An arginine stands out from a helix on small ribosomal subunit protein uS11 of Candidatus Vidania fulgoroideae, offering a charged tip to pair with and a long stem to lean against. This protein is our target, and the binder is an antibody Fv. All structures and binding effects here come from computation, and none has been measured.

Target sequence: MYKCELYIISTKNNTIVTFKKFKNVVFCKSAGNLKFKGTKKSTPFAAQKLGEFVYNEIKKQNIKEINIKTKGFGPGREAILRVFSSESINIRKISDITPYPHNGCRPKKKRRV

Starting Fv: VH: EVQLVQSGAEVKKPGASVKVSCKASGYTFTSIFMYWVRQAPGQGLEWIGEIVPVYGTTNFNEKFKSRATLTVDTSTSTAYLELSSLRSEDTAVYYCARYNQDFYWGQGTLVTVSS VL: DIQMTQSPSSLSASVGDRVTITCKASQNISFLLAWFQQKPGKAPKGLIRSYKTLQSGVPSRFSGSGSGTDFTLTISSLQPEDFATYYCQQYFTGTLTFGQGTKVEIK

In silico complex, binder last:
Amino acid sequence: MYKCELYIISTKNNTIVTFKKFKNVVFCKSAGNLKFKGTKKSTPFAAQKLGEFVYNEIKKQNIKEINIKTKGFGPGREAILRVFSSESINIRKISDITPYPHNGCRPKKKRRV
Amino acid sequence: EVQLVQSGAEVKKPGASVKVSCKASGYTFTSIFMYWVRQAPGQGLEWIGEIVPVYGTTNFNEKFKSRATLTVDTSTSTAYLELSSLRSEDTAVYYCARYNQDFYWGQGTLVTVSS
Amino acid sequence: DIQMTQSPSSLSASVGDRVTITCKASQNISFLLAWFQQKPGKAPKGLIRSYKTLQSGVPSRFSGSGSGTDFTLTISSLQPEDFATYYCQQYFTGTLTFGQGTKVEIK
Repeated sequence: MYKCELYIISTKNNTIVTFKKFKNVVFCKSAGNLKFKGTKKSTPFAAQKLGEFVYNEIKKQNIKEINIKTKGFGPGREAILRVFSSESINIRKISDITPYPHNGCRPKKKRRV
Repeated sequence: EVQLVQSGAEVKKPGASVKVSCKASGYTFTSIFMYWVRQAPGQGLEWIGEIVPVYGTTNFNEKFKSRATLTVDTSTSTAYLELSSLRSEDTAVYYCARYNQDFYWGQGTLVTVSS
Repeated sequence: DIQMTQSPSSLSASVGDRVTITCKASQNISFLLAWFQQKPGKAPKGLIRSYKTLQSGVPSRFSGSGSGTDFTLTISSLQPEDFATYYCQQYFTGTLTFGQGTKVEIK
């Protein structure tokens, strides 16, 4: 059984999806690759169309189960997840891999204006 | 075997709040969305909102946004809908539903709002 | 909001009849359309996801078809257990919305 992972990187400007089987990248696609431009690249609609494309490519691979990893907080994150939510591919788990700042000792750094 | 088991029927007065629970089993609770839908007597289905358990993020039908709260408790695999400032028009059966591969619905919770 | 319009609102049919229910979306919703069956006093039951994919345990007499905005649920040979109300529902980006429902009654 191959470990199949879908990586969703969502920023305020764009959404990028990478699909891997084990360590091997099978494809990487973005809203820009689908010819969405400017602010339209960051819309839920653009992410929806990207999700549809990605789903169809994964379906061609006859894959029945995936793990999803997400990075970032752009609007594309949930839009793509919605495409996969009712499809025949089983989502085993979803993990948030967004890096967060680490503060061991936390000095108060507030700026007053 | 996916199961969604909801809390029992409730009777409320106008202006009160109600909290409906939905306990999930048979799948990884944090893997996908949980939806809330209601059905007034003799009426169709109306979407209330959704929550993504892994993030705690929500999205609401604008009609309910000011009065509805969706939460989850991942340690008990339970989702909650709280609806405040109840009106008689909020009398309905309230459902939780999970959409992953197949669609599963809870058994429904009747909430009656009467003065 | 995406509006979902079902037709007819009700119909009468006999066992063995072919039944067709339509659902129109106010904008393109791609393949993200579901059909549900609901019997009185019961929760809805999923029939079809992704406009044409039968859910587990759903008899093959049910089928879905359509494109982008126009969708159809067909029951090829109506059975006694099929008398119910049927709803379409879009789950495209944005708010989720249901059709008004179609009641299928015995003639």

Numbering runs sequentially along each chain, which makes that arginine target R82. Each variant is built on the best design so far, called the parent, and compared with it.

## Variant 1: Beside the serines

Heavy-chain I32 rests against target S85, while light-chain R49 touches target S86 and hydrogen-bonds to its backbone. How does heavy-chain I32V + light-chain R49L alter the interaction?

Prediction: The interaction is diminished, and the parent stays. No reliable binding pose emerges. Leucine cannot make arginine's hydrogen bond, which may matter, but the two mutations are not separated.

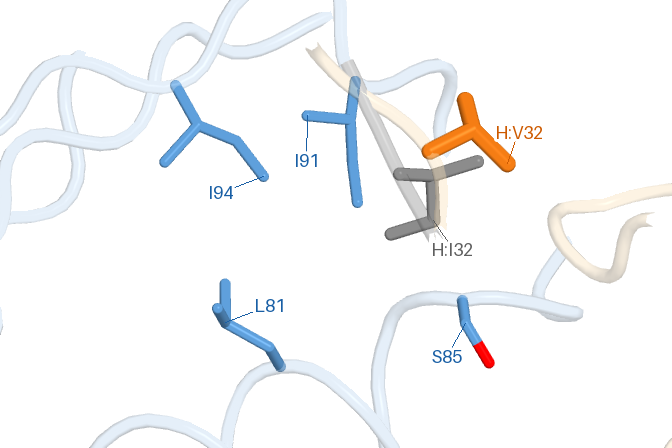
Heavy-chain I32V overlaid on the parent's pose, with the old side chain gray, the new one orange and target residues, including S85 and I94, blue. Each close-up shows one of several predicted models, with close polar atoms joined by dashes; the text counts only contacts that most of the models share.

## Variant 2: Across three loops

Heavy-chain V52 grazes target E78, and heavy-chain N100 shares a backbone hydrogen bond with target S85. Light-chain F92 and T93 cover target P44, F45 and Q48. Does heavy-chain V52M + N100Y with light-chain F92Y + T93G do anything to binding?

Prediction: Yes, it weakens it. The antibody's placement becomes uncertain, so contacts cannot tell us whether added bulk or a more flexible loop is responsible.

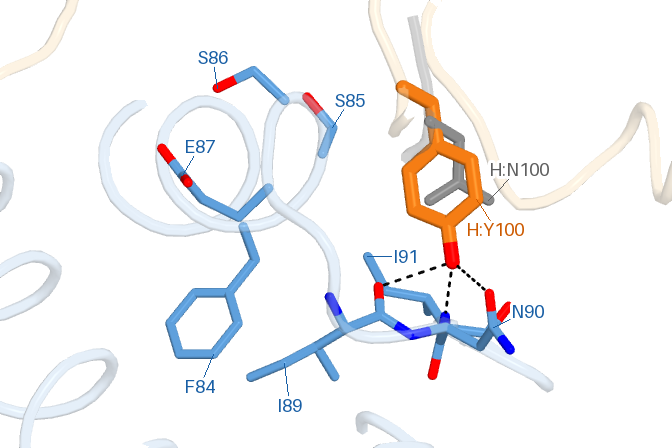
Heavy-chain N100Y with target F84, S85, S86 and E87.

## Variant 3: A single hydroxyl

Heavy-chain Y55, in CDR-H2, lies against target T70, R77 and D96 and hydrogen-bonds to the threonine. Is heavy-chain Y55F an improvement on the parent?

Prediction: Yes, and it becomes the parent. Phenylalanine gives up the hydrogen bond, keeps those neighbors and adds target L81. Elsewhere, heavy-chain Q101 settles against target S88. The site around the ring seems to value nonpolar contact over the hydroxyl, which must shed water to make its bond.

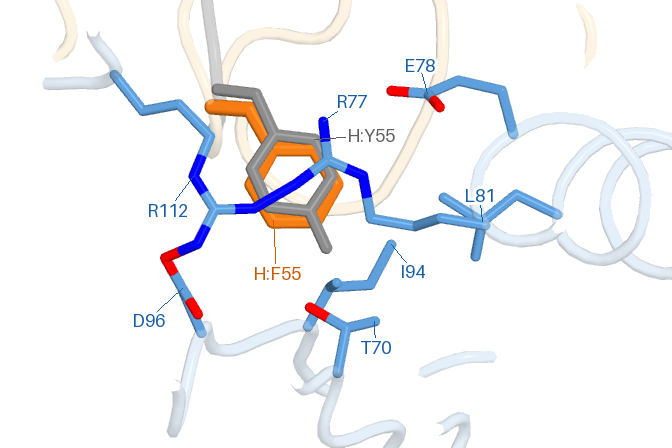
Heavy-chain Y55F among target T70, R77, L81 and D96.

## Variant 4: Along the backbone

Heavy-chain S31 brushes target I94. In CDR-H3, heavy-chain N100 and Q101 both bond backbone to backbone with target S85, and the glutamine also bonds to the backbone of target S88. How does heavy-chain S31N + N100L + Q101N change the interaction?

Prediction: It is enhanced, and all three mutations carry forward. Heavy-chain N101 keeps the bond to target S85 and now reaches the backbone of target E87 and I89. Heavy-chain N31 and L100 make only glancing contact. Light-chain R49 gains a bond to target S88, while light-chain S30 loses one to target E52. The shorter amide may fit this target loop better, though no single mutation can claim the gain.

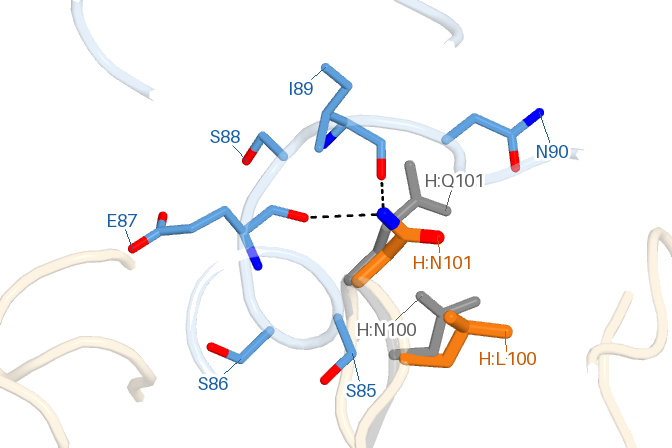
Heavy-chain Q101N + N100L beside target S85 through N90.

## Variant 5: An acid near the arginine

Heavy-chain Y35, in CDR-H1, hydrogen-bonds to target R82. Does heavy-chain Y35D affect binding at all?

Prediction: Yes, binding weakens. Aspartate finds no lasting partner on the target. Among other rearrangements, light-chain R49 loses its bond to target S88. An acid near arginine sounds attractive, but this one is probably too short to span the gap that tyrosine bridges.

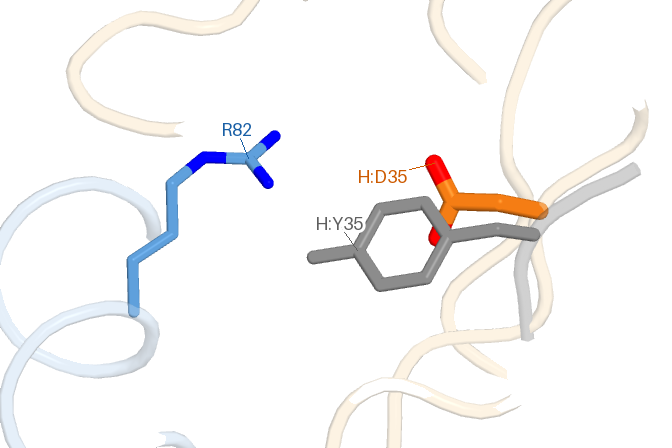
Heavy-chain Y35D with target R82.

## Variant 6: Light-chain hydrophobes

Light-chain F31 touches target Q48, E52 and V83. From the framework, light-chain R49 hydrogen-bonds to target S88 and the S86 backbone. Does light-chain F31M + R49I improve on the parent?

Prediction: No, it is a large step backward, with no dependable pose. Giving up a flat ring and a hydrogen-bond donor together may leave the light chain too little to hold.

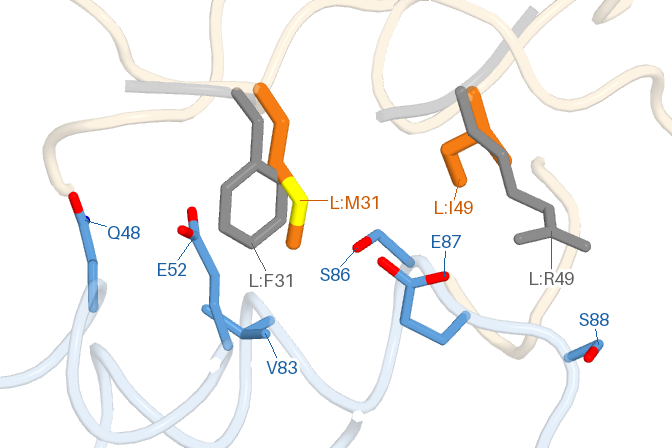
Light-chain F31M + R49I with target Q48, E52, V83, S86 and S88.

## Variant 7: Trading polarity

Heavy-chain V54 sits on target strand residues I94 and S95, and light-chain R49 bonds to target S86 and S88. What does heavy-chain V54T + light-chain R49L do to the interaction?

Prediction: It is greatly diminished, and the complex is poorly defined. Either swap could be a mismatch, since threonine brings a hydroxyl to a largely nonpolar contact and leucine brings only hydrocarbon to a polar one.

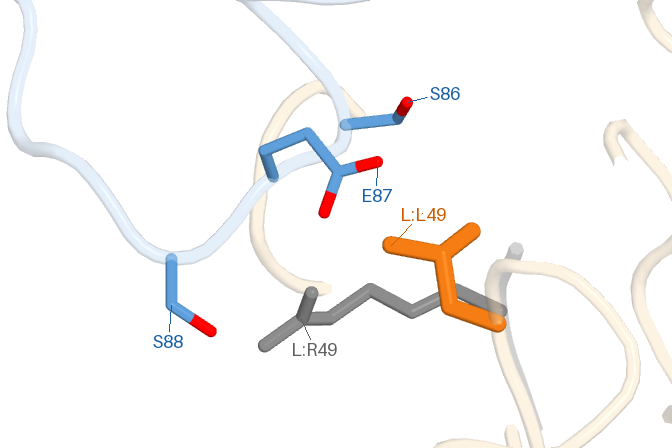
Light-chain R49L overlaid on the parent's pose near target S86, E87 and S88.

## Variant 8: Helix and loop

Heavy-chain Y35 and light-chain L96 contact target R82. Heavy-chain N101 and light-chain R49 hydrogen-bond along target S85 through I89. Does heavy-chain Y35E + N101F with light-chain R49H + L96Y change binding?

Prediction: Yes, it weakens it sharply. There is no trustworthy pose to inspect, but lost hydrogen bonds and crowding by the new rings are both plausible.

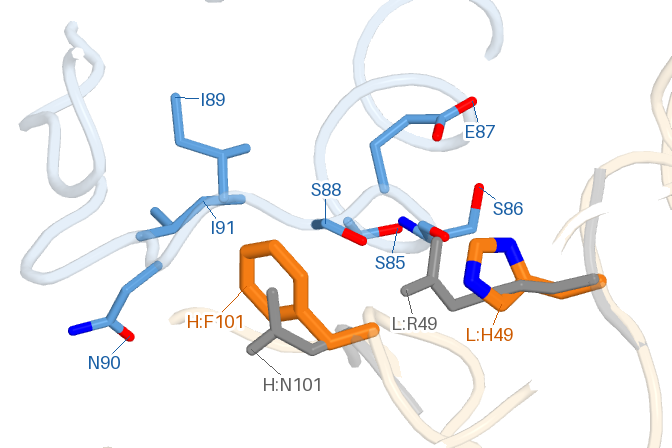
Heavy-chain N101F + light-chain R49H overlaid on the parent's pose along target S85 through I91.

## Variant 9: Small polar additions

Light-chain S50 hydrogen-bonds to target E87, and light-chain F92 lies across target P44, F45 and Q48. Is light-chain S50N + F92Y better than the parent?

Prediction: No, it is far worse. The binding geometry is unresolved, leaving the cause open. Both mutations look mild, but each adds polar bulk where space may be limited.

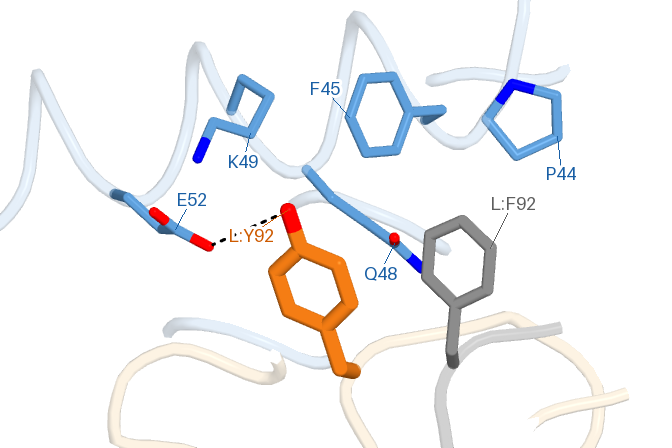
Light-chain F92Y with target P44, F45 and Q48.

## Variant 10: Charges in CDR-H3

Heavy-chain Y99 skims target S85, heavy-chain N101 bonds to the target loop's backbone, and heavy-chain F103 touches target S86. Light-chain L96 meets target R82. How does heavy-chain Y99E + N101Y + F103K with light-chain L96F alter the interaction?

Prediction: It is severely diminished, and no convincing complex forms. Replacing two rings with charges could unsettle CDR-H3, and tyrosine is unlikely to reproduce asparagine's short-range bonds.

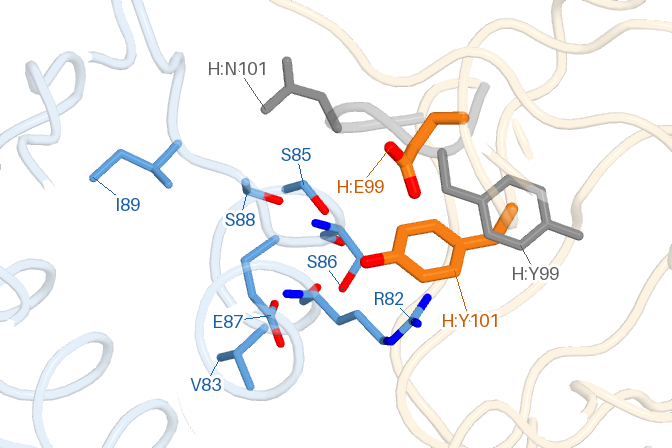
Heavy-chain N101Y + Y99E overlaid on the parent's pose near target R82 and S85 through I89.

## Variant 11: Aliphatic for aromatic

Heavy-chain F33 spans target E78, L81 and R82, and heavy-chain Y99 just reaches target S85. Light-chain F31 contacts target Q48, E52 and V83. Does heavy-chain F33L + Y99L with light-chain F31M make a difference to binding?

Prediction: Yes, binding is much weaker, and the pose is uncertain. Losing broad ring contacts against the helix is a reasonable suspect, though that need not make all three mutations harmful.

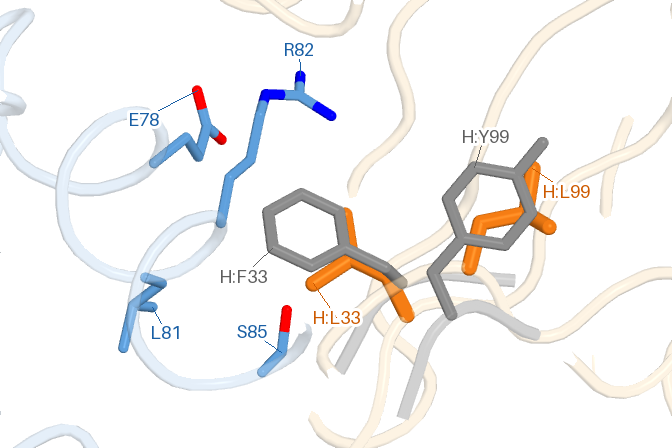
Heavy-chain F33L + Y99L overlaid on the parent's pose with target E78, L81, R82 and S85.

## Variant 12: Larger side chains

Heavy-chain F103 touches target S86, light-chain S30 touches target F45, and light-chain S50 bonds to target E87. Does heavy-chain F103W with light-chain S30N + S50D beat the parent?

Prediction: No, it falls far behind and cannot be placed reliably. The new aspartate may repel target E87, and tryptophan may be too large for its slot.

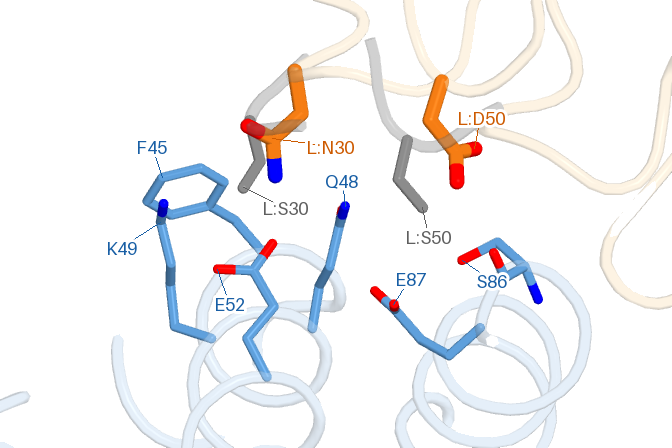
Light-chain S30N + S50D with target F45, E52 and E87.

## Variant 13: A more polar surface

Heavy-chain F55 nestles among target T70, R77, E78, L81 and D96. Heavy-chain L100 grazes target S85, heavy-chain F103 meets target S86, and light-chain F92 covers the patch around target F45. How does heavy-chain F55D + L100S + F103T with light-chain F92H affect the interaction?

Prediction: It is greatly diminished, with no clear docking arrangement. The likely cost is the loss of so much nonpolar surface, perhaps compounded by placing an acid near target E78 and D96.

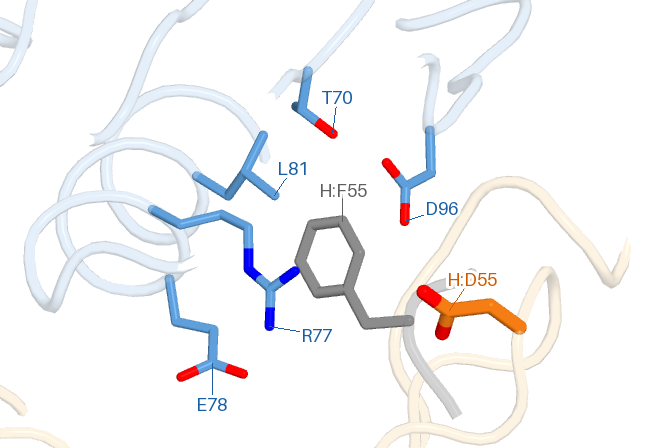
Heavy-chain F55D overlaid on the parent's pose among target T70, R77, E78, L81 and D96.

## Variant 14: One smaller, one larger

Heavy-chain I32 leans on target S85 and I94, while light-chain T95 has no persistent target contact. Does heavy-chain I32A + light-chain T95L do anything to binding?

Prediction: Yes, it strengthens it, and this variant becomes the parent. Neither new residue holds the target steadily, but others adjust. Heavy-chain N31 gains a bond to the backbone of target I91, heavy-chain F33 trades target E78 for S85, and heavy-chain V52 picks up target E78. Heavy-chain Y35 and V54 let go of target R82 and S95, respectively. Alanine may give CDR-H1 room to settle, but these mixed changes do not clearly explain the gain.

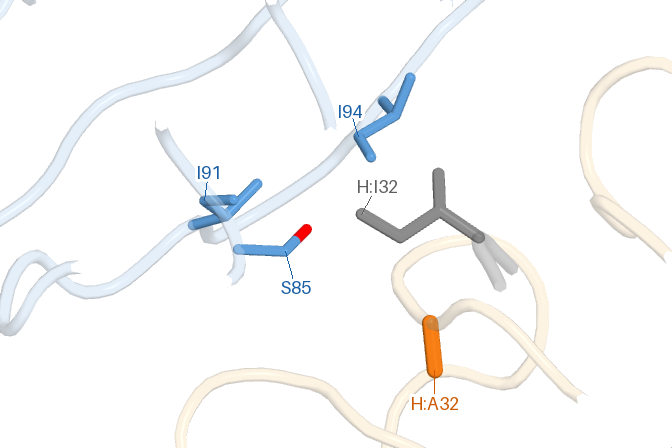
Heavy-chain I32A with target S85, I91 and I94.

## Variant 15: Swapping donors

Heavy-chain N31 now bonds to the backbone of target I91, R92 and I94, and heavy-chain F55 occupies the patch around target L81. Heavy-chain N101 and light-chain R49 bond along target S85 through I89. Is heavy-chain N31D + F55D + N101Y with light-chain R49Q an improvement?

Prediction: No, it is a major step backward, and no credible pose remains. Aspartate lacks the amide that lets asparagine donate bonds to backbone carbonyls, one of several possible costs here.

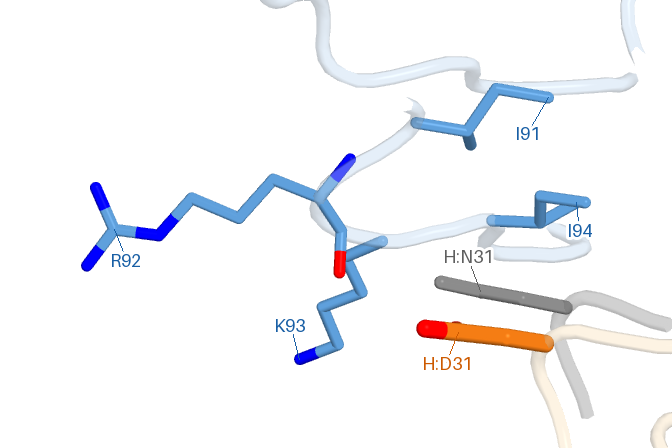
Heavy-chain N31D overlaid on the parent's pose beside target I91 through I94.

## Variant 16: Reworking aromatics

Heavy-chain F29 has no stable target contact, and heavy-chain Y99 now bonds to target R82. Light-chain S30 brushes target Q48 and E52, while light-chain F31 rests on target E52, S86 and E87. How does heavy-chain F29I + Y99L with light-chain S30T + F31Y alter the interaction?

Prediction: It is enhanced, and all four mutations are kept. The pose shifts, and light-chain Y31 both touches and hydrogen-bonds to target E87. The other three new residues make no steady contact. Heavy-chain F33 and N59 engage target E78 as heavy-chain F55 leaves it, and heavy-chain N31 loses its bond to target I91. A tyrosine hydroxyl suits a carboxylate, but the benefit could equally come from the overall repositioning.

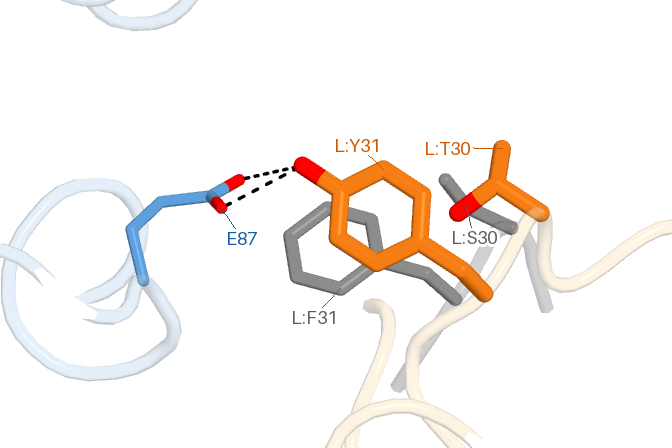
Light-chain F31Y + S30T near target E87, with the previous binder overlaid on the new pose.

## Variant 17: Charged partners

Heavy-chain E50 forms a salt bridge with target R82 but also sits near the like-charged target E78. Heavy-chain T58 has no regular target partner, and light-chain Y31 bonds to target E87. Does heavy-chain E50A + T58S with light-chain Y31M affect binding?

Prediction: Yes, it weakens it greatly, and the parent stays. The pose is too uncertain to read, but losing the salt bridge and the tyrosine's bond probably outweighs any relief from repulsion.

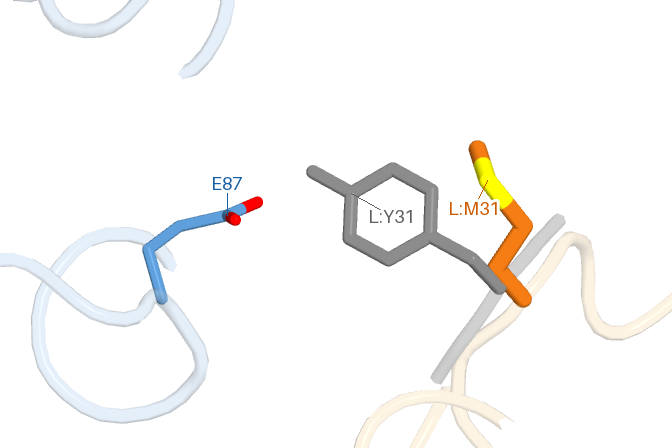
Light-chain Y31M overlaid on the parent's pose near target E87.

## What this target wants

Variant 16 is the best design overall and is predicted to bind far better than the start. It carries heavy-chain F29I + S31N + I32A + Y55F + Y99L + N100L + Q101N and light-chain S30T + F31Y + T95L.

Final Fv: VH: EVQLVQSGAEVKKPGASVKVSCKASGYTITNAFMYWVRQAPGQGLEWIGEIVPVFGTTNFNEKFKSRATLTVDTSTSTAYLELSSLRSEDTAVYYCARLLNDFYWGQGTLVTVSS VL: DIQMTQSPSSLSASVGDRVTITCKASQNITYLLAWFQQKPGKAPKGLIRSYKTLQSGVPSRFSGSGSGTDFTLTISSLQPEDFATYYCQQYFTGLLTFGQGTKVEIK

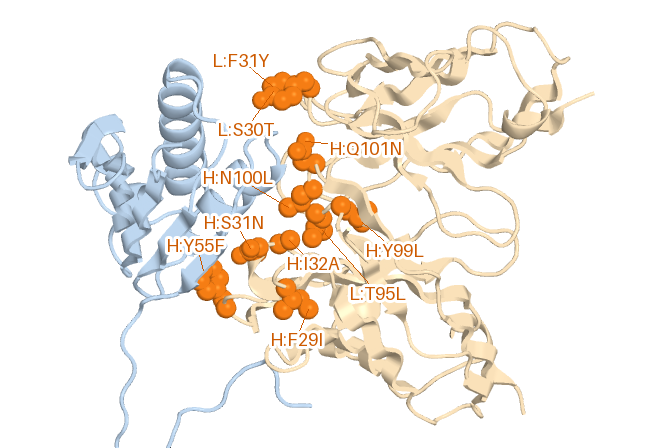
The final complex, with the target pale blue, the binder pale orange and side chains that differ from the start as orange spheres.

The predictions favor covering the target helix with rings and giving its charges polar partners. Heavy-chain F33 lies over target E78, L81 and R82. Heavy-chain E50 and Y35 hold the arginine, and heavy-chain N59 bonds to the glutamate. The clearest evidence comes from the single mutations: phenylalanine is favored over tyrosine at heavy-chain 55, and tyrosine over aspartate at heavy-chain 35.

Around that core, the models favor short amides facing exposed backbone, with heavy-chain N31 at target R92 and I94 and heavy-chain N101 at target E87. Heavy-chain V54 supplies a small nonpolar contact with target I94, while light-chain Y31 and Y91 meet target E87 and S86, respectively.

The predictions disfavor new acids at the interface, rings at heavy-chain 101 and methionine at light-chain 31. Every variant that replaces heavy-chain F103 or light-chain R49, S50 or F92 also loses ground, although none of these is a steady contact in the final model. Most of these warnings come from combined mutations, so they argue for caution at each position without establishing its individual effect.